# Designing a minibinder against 7,8-dihydroneopterin aldolase

The target, 7,8-dihydroneopterin aldolase from Chitinophagia: MSIHNHMRISLNQVSFLGYHGMYAEEKKIGNNFIVDLYVDFTPAQNSITHLEHTVDYVTVFELVQKRMAIPTSLIETIVGDLADQILNEYSLVQEVYIKITKEKMPIKNFEGNISVALTKKRVV

The starting binder, 80 residues long: GSDELEALGLEGQLRLILTSPEVPIHLEATANFTLKLKEGEKISEEELKESLKEIREIQEQMEKNAREFMEEEAERLKKS

Computed backbone of the complex, before any changes:
Amino acid sequence: MSIHNHMRISLNQVSFLGYHGMYAEEKKIGNNFIVDLYVDFTPAQNSITHLEHTVDYVTVFELVQKRMAIPTSLIETIVGDLADQILNEYSLVQEVYIKITKEKMPIKNFEGNISVALTKKRVV
Amino acid sequence: GSDELEALGLEGQLRLILTSPEVPIHLEATANFTLKLKEGEKISEEELKESLKEIREIQEQMEKNAREFMEEEAERLKKS
Repeated sequence: MSIHNHMRISLNQVSFLGYHGMYAEEKKIGNNFIVDLYVDFTPAQNSITHLEHTVDYVTVFELVQKRMAIPTSLIETIVGDLADQILNEYSLVQEVYIKITKEKMPIKNFEGNISVALTKKRVV
Repeated sequence: GSDELEALGLEGQLRLILTSPEVPIHLEATANFTLKLKEGEKISEEELKESLKEIREIQEQMEKNAREFMEEEAERLKKS
């Protein structure tokens, strides 16, 4: 019997306080940022010592938490860095999707948000 | 780009999608906004115009940021 394993680790609507933005006030006041992410990978089938190259939820969450703690001007940079970090650190990962939403858009009389989403695939 | 704003109760979405055959990235930037007035409240034409100007500025910045990011990614690929 042949079993083909494909796995996805997801973060759904994970909230972070962050100081990202292009303007000095954004870097000072901060905002609520919502992260949605998935990582698609194929687990190693023969490994008794599978802990190397294994992707799990806690590890992914800690990666995101650490990156979100670094004030960054552009959300595009953050999603790009996370995708690259995940692809570089975990050779079994084939695809990464990351969406970051800045919850508050300070426009008079408007409520709103701004989000950037990136999907990156491993190049074979 | 297609921008949709509803005059009464103004709400809309700005959505920018960038792809490139040279870069294995699909990038999407989205802004959602809704005009929030208390019941019976009115907004002056001047105030509305100022708010719409701010939304246009956000759209322009989103476009600039997304293009600069994709251009930088393409340049990195050429150097590797």

The site centres on the target strand from F110 to K121 and the loop before it, including M105 and I107 to N109. The binder's second strand pairs with that strand through backbone hydrogen bonds, while a binder helix runs from the target loop toward target M22, L74 and E76. All structures and outcomes here come from computational prediction, not bench measurement.

Each design is made from the current lead and compared with it. Mutations carry forward only when a design becomes the lead.

## Around the target loop

E54I is predicted to be tolerated, leaving the starting design as the current lead. In the binder helix, both glutamate and isoleucine rest against target I107, so the more hydrophobic side chain finds no new partner. Nearby, binder I58 loses contact with target M105.

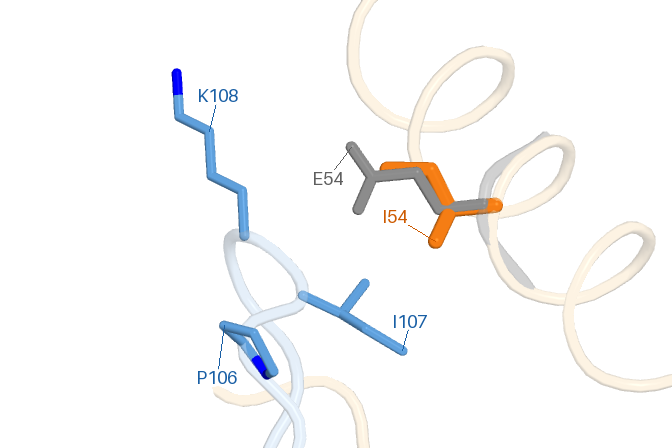
E54I beside target P106, I107 and K108, with the old side chain in gray, the new one in orange and target residues in blue. Here and below, any dashes link polar atoms that lie close in one sampled model; only those that persist from model to model count as bonds in the text.

L37E ranks level with the current lead. The leucine, in a binder loop, lies against target N109, whereas glutamate has no stable partner. Binder E47 loses its salt bridge to target K108, but binder E54 gains a hydrogen bond to that residue's backbone and binder K36 reaches target F110. These shifts may cancel out.

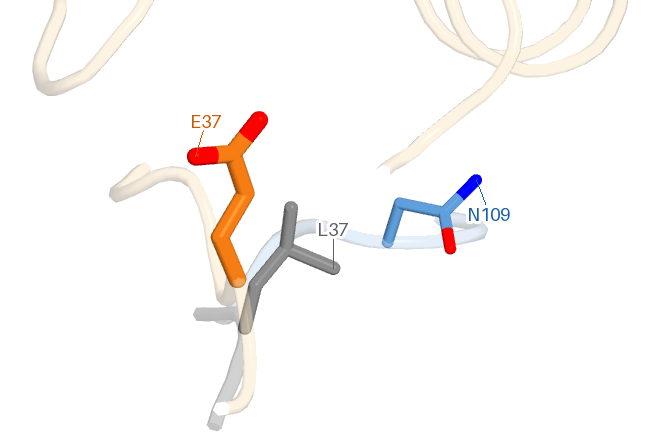
L37E next to target N109.

L35K is predicted to be severely damaging. This strand leucine sits against target N109 and F110, and with lysine the binder cannot be placed reliably. A likely cause is the cost of putting a charge where a nonpolar side chain covers an aromatic ring.

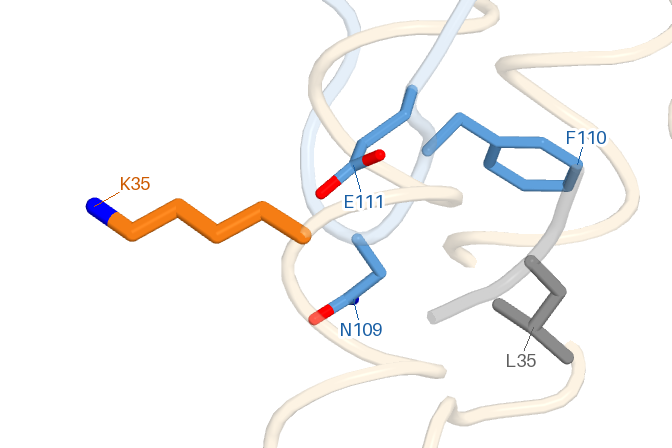
L35K overlaid on the earlier design's pose, with target N109, F110 and E111.

Together, A31V and S51A leave predicted affinity about unchanged. On the binder strand, A31 only grazes target N113 and I114, while valine engages M105 and I114. In the helix, alanine gives up serine's hydrogen bond to the target K108 backbone but contacts N109 and F110. Other contacts shuffle, including loss of the salt bridge from binder E47, so added packing may be offsetting lost polar interactions.

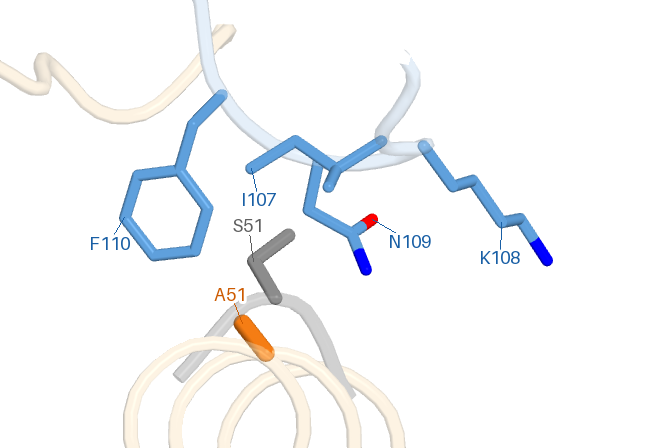
S51A among target I107, K108, N109 and F110.

## The paired strands and the neighbouring helix

P24G ranks higher and becomes the current lead. At the start of the binder strand, glycine keeps the backbone hydrogen bond with target K121 and drops proline's contact with target V123. The contacts don't explain the gain, though a less constrained backbone might pair more comfortably.

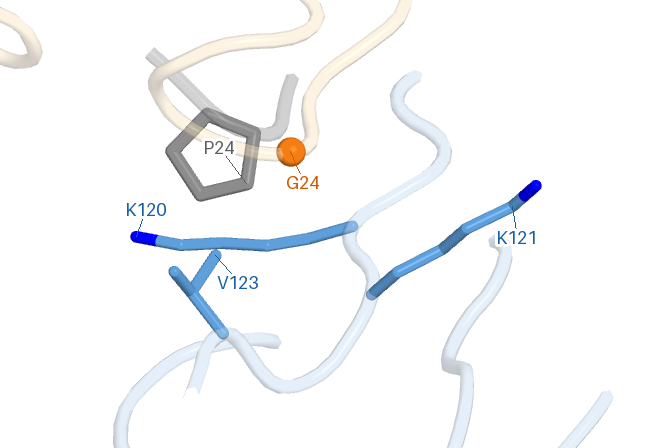
P24G near target K120, K121 and V123.

With F33L and A66D, predicted affinity falls sharply, and no dependable complex emerges. In the lead, strand residue F33 nestles against target M105 and F110, and helix residue A66 just brushes target E76. Leucine may underfill the aromatic ring's space, and aspartate may repel E76. Either or both could be responsible.

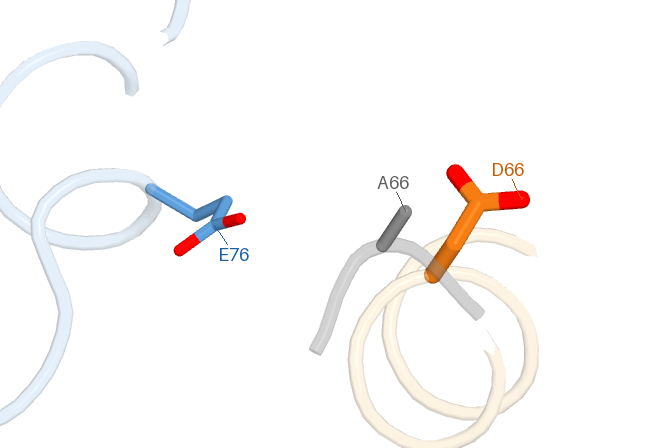
A66D superimposed on the earlier design's pose, beside target E76.

The design carrying A29V and T34R outperforms in silico and takes over as the current lead. Binder A29 hardly reaches target S115 and V116, whereas valine meets I114 and V116. Binder A31 and M62 also gain contact with target I114. Arginine at 34 keeps the backbone hydrogen bond with target E111 and brings a complementary charge, though no salt bridge appears. Fuller hydrophobic packing is a plausible explanation, but neither mutation is tested alone.

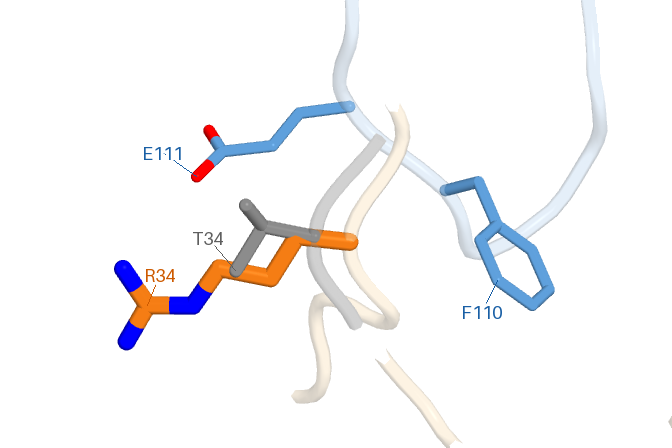
T34R alongside target F110 and E111.

A31Y is predicted to bind worse. Tyrosine contacts target I114, as alanine already does. Around the target loop, binder I43 loses N109, binder I55 loses I107, and binder S51 loses its hydrogen bond to K108, although binder E54 gains one to N109. Since valine is tolerated at 31 in the earlier pair, the much larger ring may be nudging the helix away.

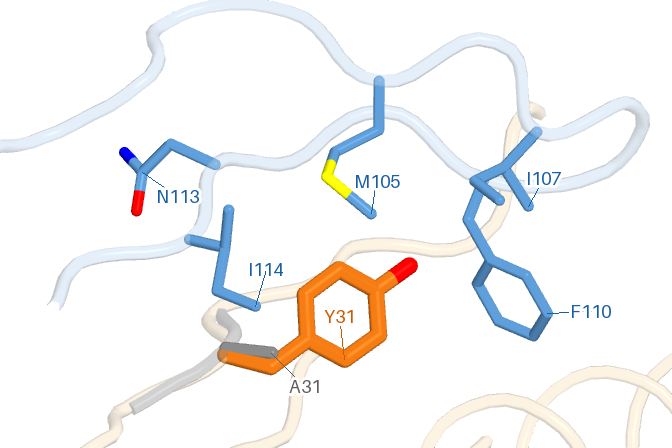
A31Y surrounded by target M105, I107, F110, N113 and I114.

N65W ranks far lower. The helix asparagine leans on target L74, and the tryptophan variant has no trustworthy binding mode. The large fused ring may fit poorly here, but there are no reliable new contacts to confirm that.

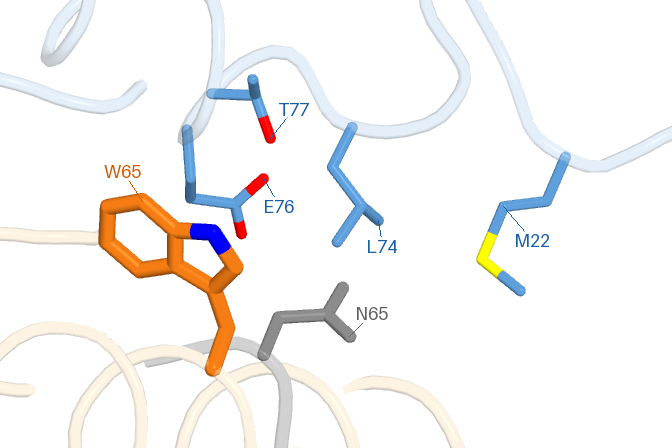
N65W with target M22, L74, E76 and T77.

Predicted affinity rises with H26R, which joins the current lead. This strand position retains its backbone hydrogen bond with target T119, and neighbouring binder L27 now settles against target E76. Arginine gains no contact of its own, so the benefit may be indirect.

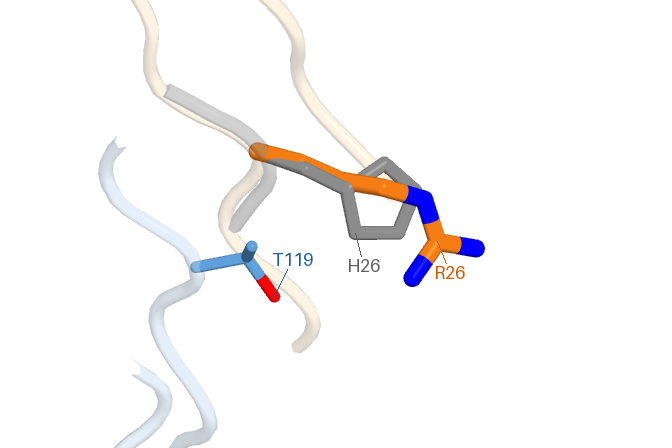
H26R opposite target T119.

Combining I25S with E28F underperforms in silico. On the binder strand, I25 spans target L118 and K120, while serine reaches only K120. Phenylalanine at 28 keeps the backbone bond with target A117 and adds nothing further. Binder K36 also loses target N109. Uncovering the hydrophobic L118 is a reasonable suspect, though the pair cannot establish it.

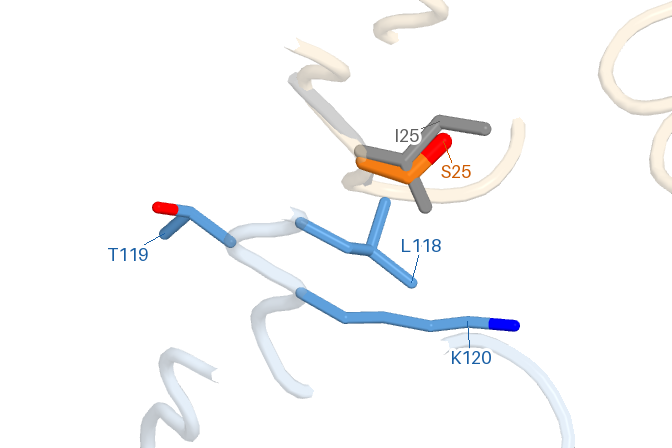
I25S facing target L118, T119 and K120.

G24R plus N65Y is predicted to be tolerated, and the current lead stays. Arginine preserves the backbone bond with target K121 and adds packing against K121 and V123. Tyrosine keeps target L74 and extends to target M22, while binder Q61 trades M22 for a hydrogen bond to target Y23. Position 65 can therefore hold an aromatic ring, at least in this pair, suggesting that tryptophan's problem is its particular size or shape.

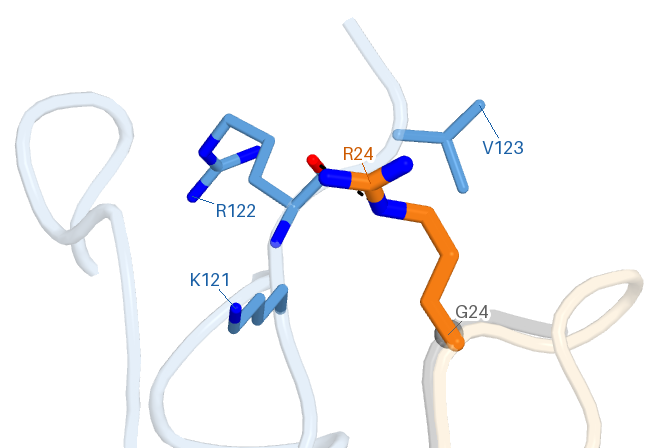
G24R by target K121, R122 and V123.

T30V is predicted to bind far worse. In the lead, this mid-strand threonine pairs with target S115 through its backbone, and the variant cannot be positioned with confidence. Valine is similar in shape and could make the same bond, so the contacts leave the result unexplained. The threonine hydroxyl may matter to the local polar environment.

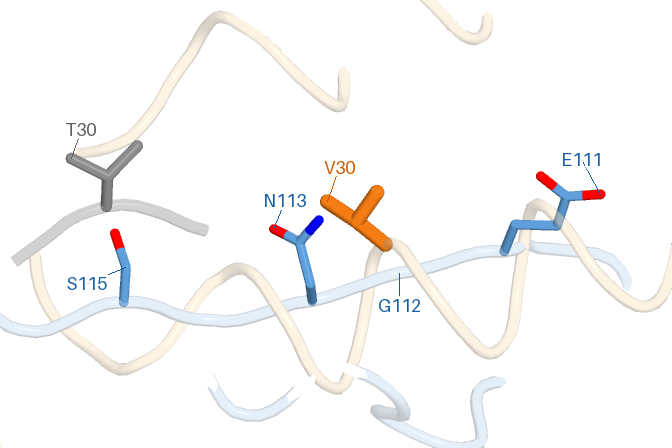
T30V placed on the earlier design's pose, with target E111, G112, N113 and S115.

## The helix face toward the target loop

E47L with E54W ranks lower. Helix residue E47 is only marginally in touch with target K108 and N109 in the current lead, and leucine merely skims N109. Tryptophan at 54 exchanges a hydrogen bond to the target K108 backbone for packing against I107. Binder I43, S51 and I55 also lose contacts with the target loop. Added bulk, or removing negative charges near K108, could be the cause.

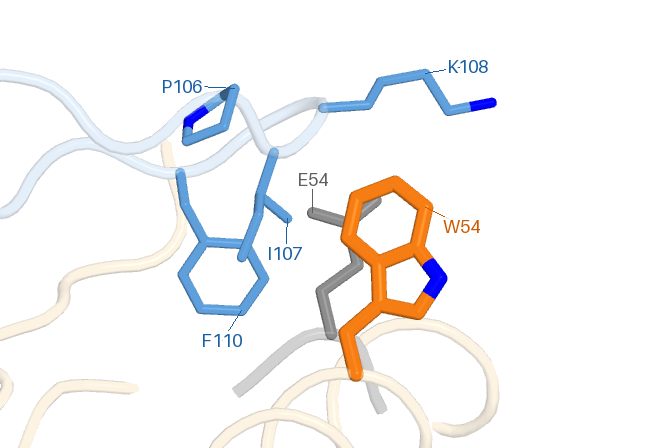
E54W near target P106, I107, K108 and F110.

V29L and S51D together make little predicted difference and are not kept. Leucine touches target V116 just as valine does. Aspartate at 51 replaces the hydrogen bond to the target K108 backbone with one to N109, and lies against I107, N109 and F110. With the earlier alanine result, this suggests that serine's particular bond is replaceable.

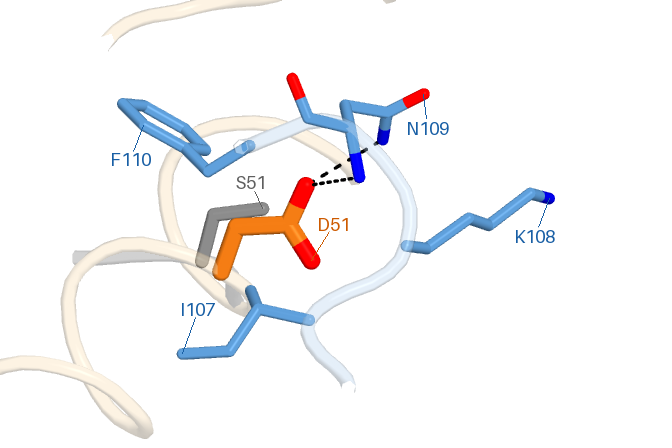
S51D beside target I107, K108, N109 and F110.

## Side chains along the binder strand

I25T is predicted to be damaging. Threonine is branched like isoleucine but smaller and polar, and the packing against target L118 and K120 fades to glancing contact with those residues and T119. This single mutation agrees with the serine pair: position 25 appears to need a substantial hydrophobic side chain.

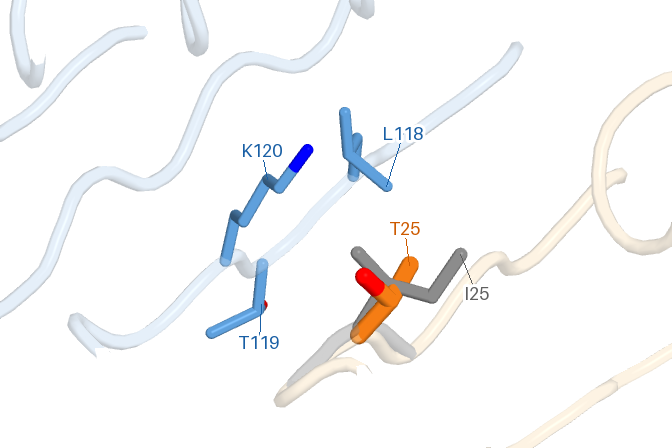
I25T across from target L118, T119 and K120.

R34Y with E54L underperforms badly in silico, giving no credible bound arrangement. In the lead, R34 pairs with the backbone of target E111, and helix residue E54 bonds to the backbone of target K108. Isoleucine is tolerated at 54 in the starting design, which casts some suspicion on R34Y, but the background differs and neither mutation is isolated.

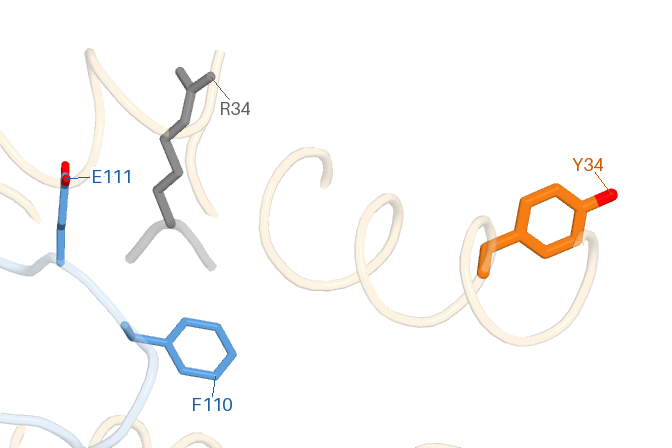
R34Y mapped onto the earlier design's pose, with target F110 and E111.

E28R with K79A is predicted to be strongly advantageous and becomes the current lead. Arginine keeps the backbone bond with target A117, and helix position 79 has no persistent target contact before or after. The changes occur elsewhere: binder F33 gains target G112 and I114, and binder K36 forms a salt bridge with target E111 while giving up packing against N109 and F110. Binder N32 loses a hydrogen bond to target N113 but keeps its backbone pairing. The strand may be seated better, though the gain cannot be assigned to either mutation.

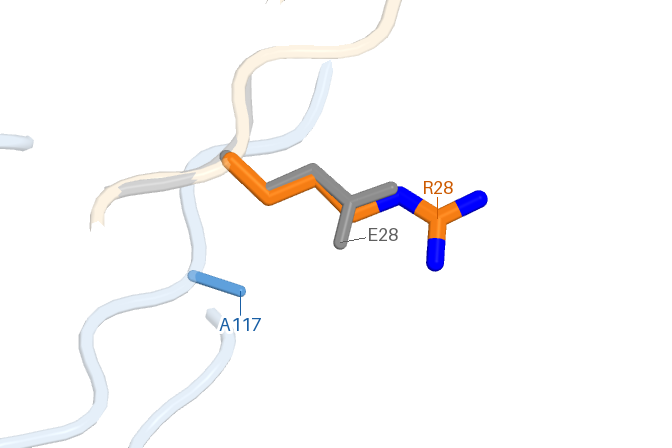
E28R next to target A117.

## The whole interface

The best design overall carries P24G, H26R, E28R, A29V, T34R and K79A. It ranks far above the start and has a confidently predicted interface.

Its sequence: GSDELEALGLEGQLRLILTSPEVGIRLRVTANFRLKLKEGEKISEEELKESLKEIREIQEQMEKNAREFMEEEAERLKAS

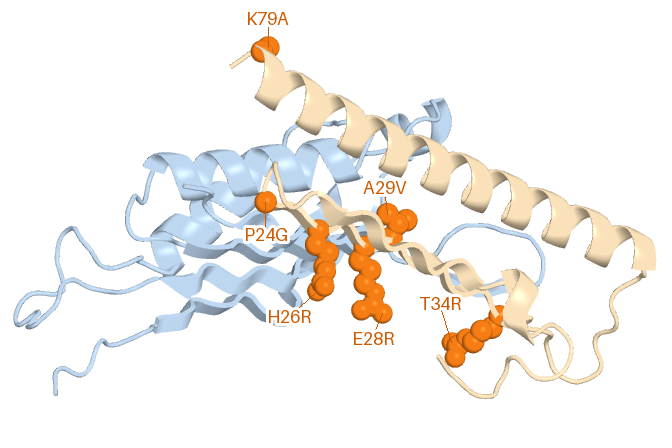
The final complex, with the target in pale blue, the binder in pale orange and side chains that differ from the start as orange spheres.

The predictions favor a binder that extends the target's sheet, with backbone hydrogen bonds from the even positions 24 to 36 running along target K121 back to N109. At those binder positions they favor glycine over proline at 24, arginine at 26 and threonine at 30. Arginines at 28 and 34 belong to improved designs, each alongside a second mutation, and binder K36 supplies a charge partner for target E111.

The intervening binder positions suit hydrophobic side chains of fitting size: I25 and L27 against target L118, valine or leucine at 29 against target V116, a small residue at 31, F33 against target M105 and I114, and L35 against target F110. From the binder helix, L48, L52, I55 and I58 cover the target's M105, I107 and F110 patch, while M62 and F69 meet target I114 and L118, although none of these helix residues is tested by mutation. Binder positions 37, 51 and 54 accept some substitutions without gain.

The predictions disfavor lysine at binder position 35, small polar residues at 25, valine at 30, tyrosine at 31 and tryptophan at 65. Evidence from pairs alone also argues against F33L with A66D, E47L with E54W, and R34Y with E54L.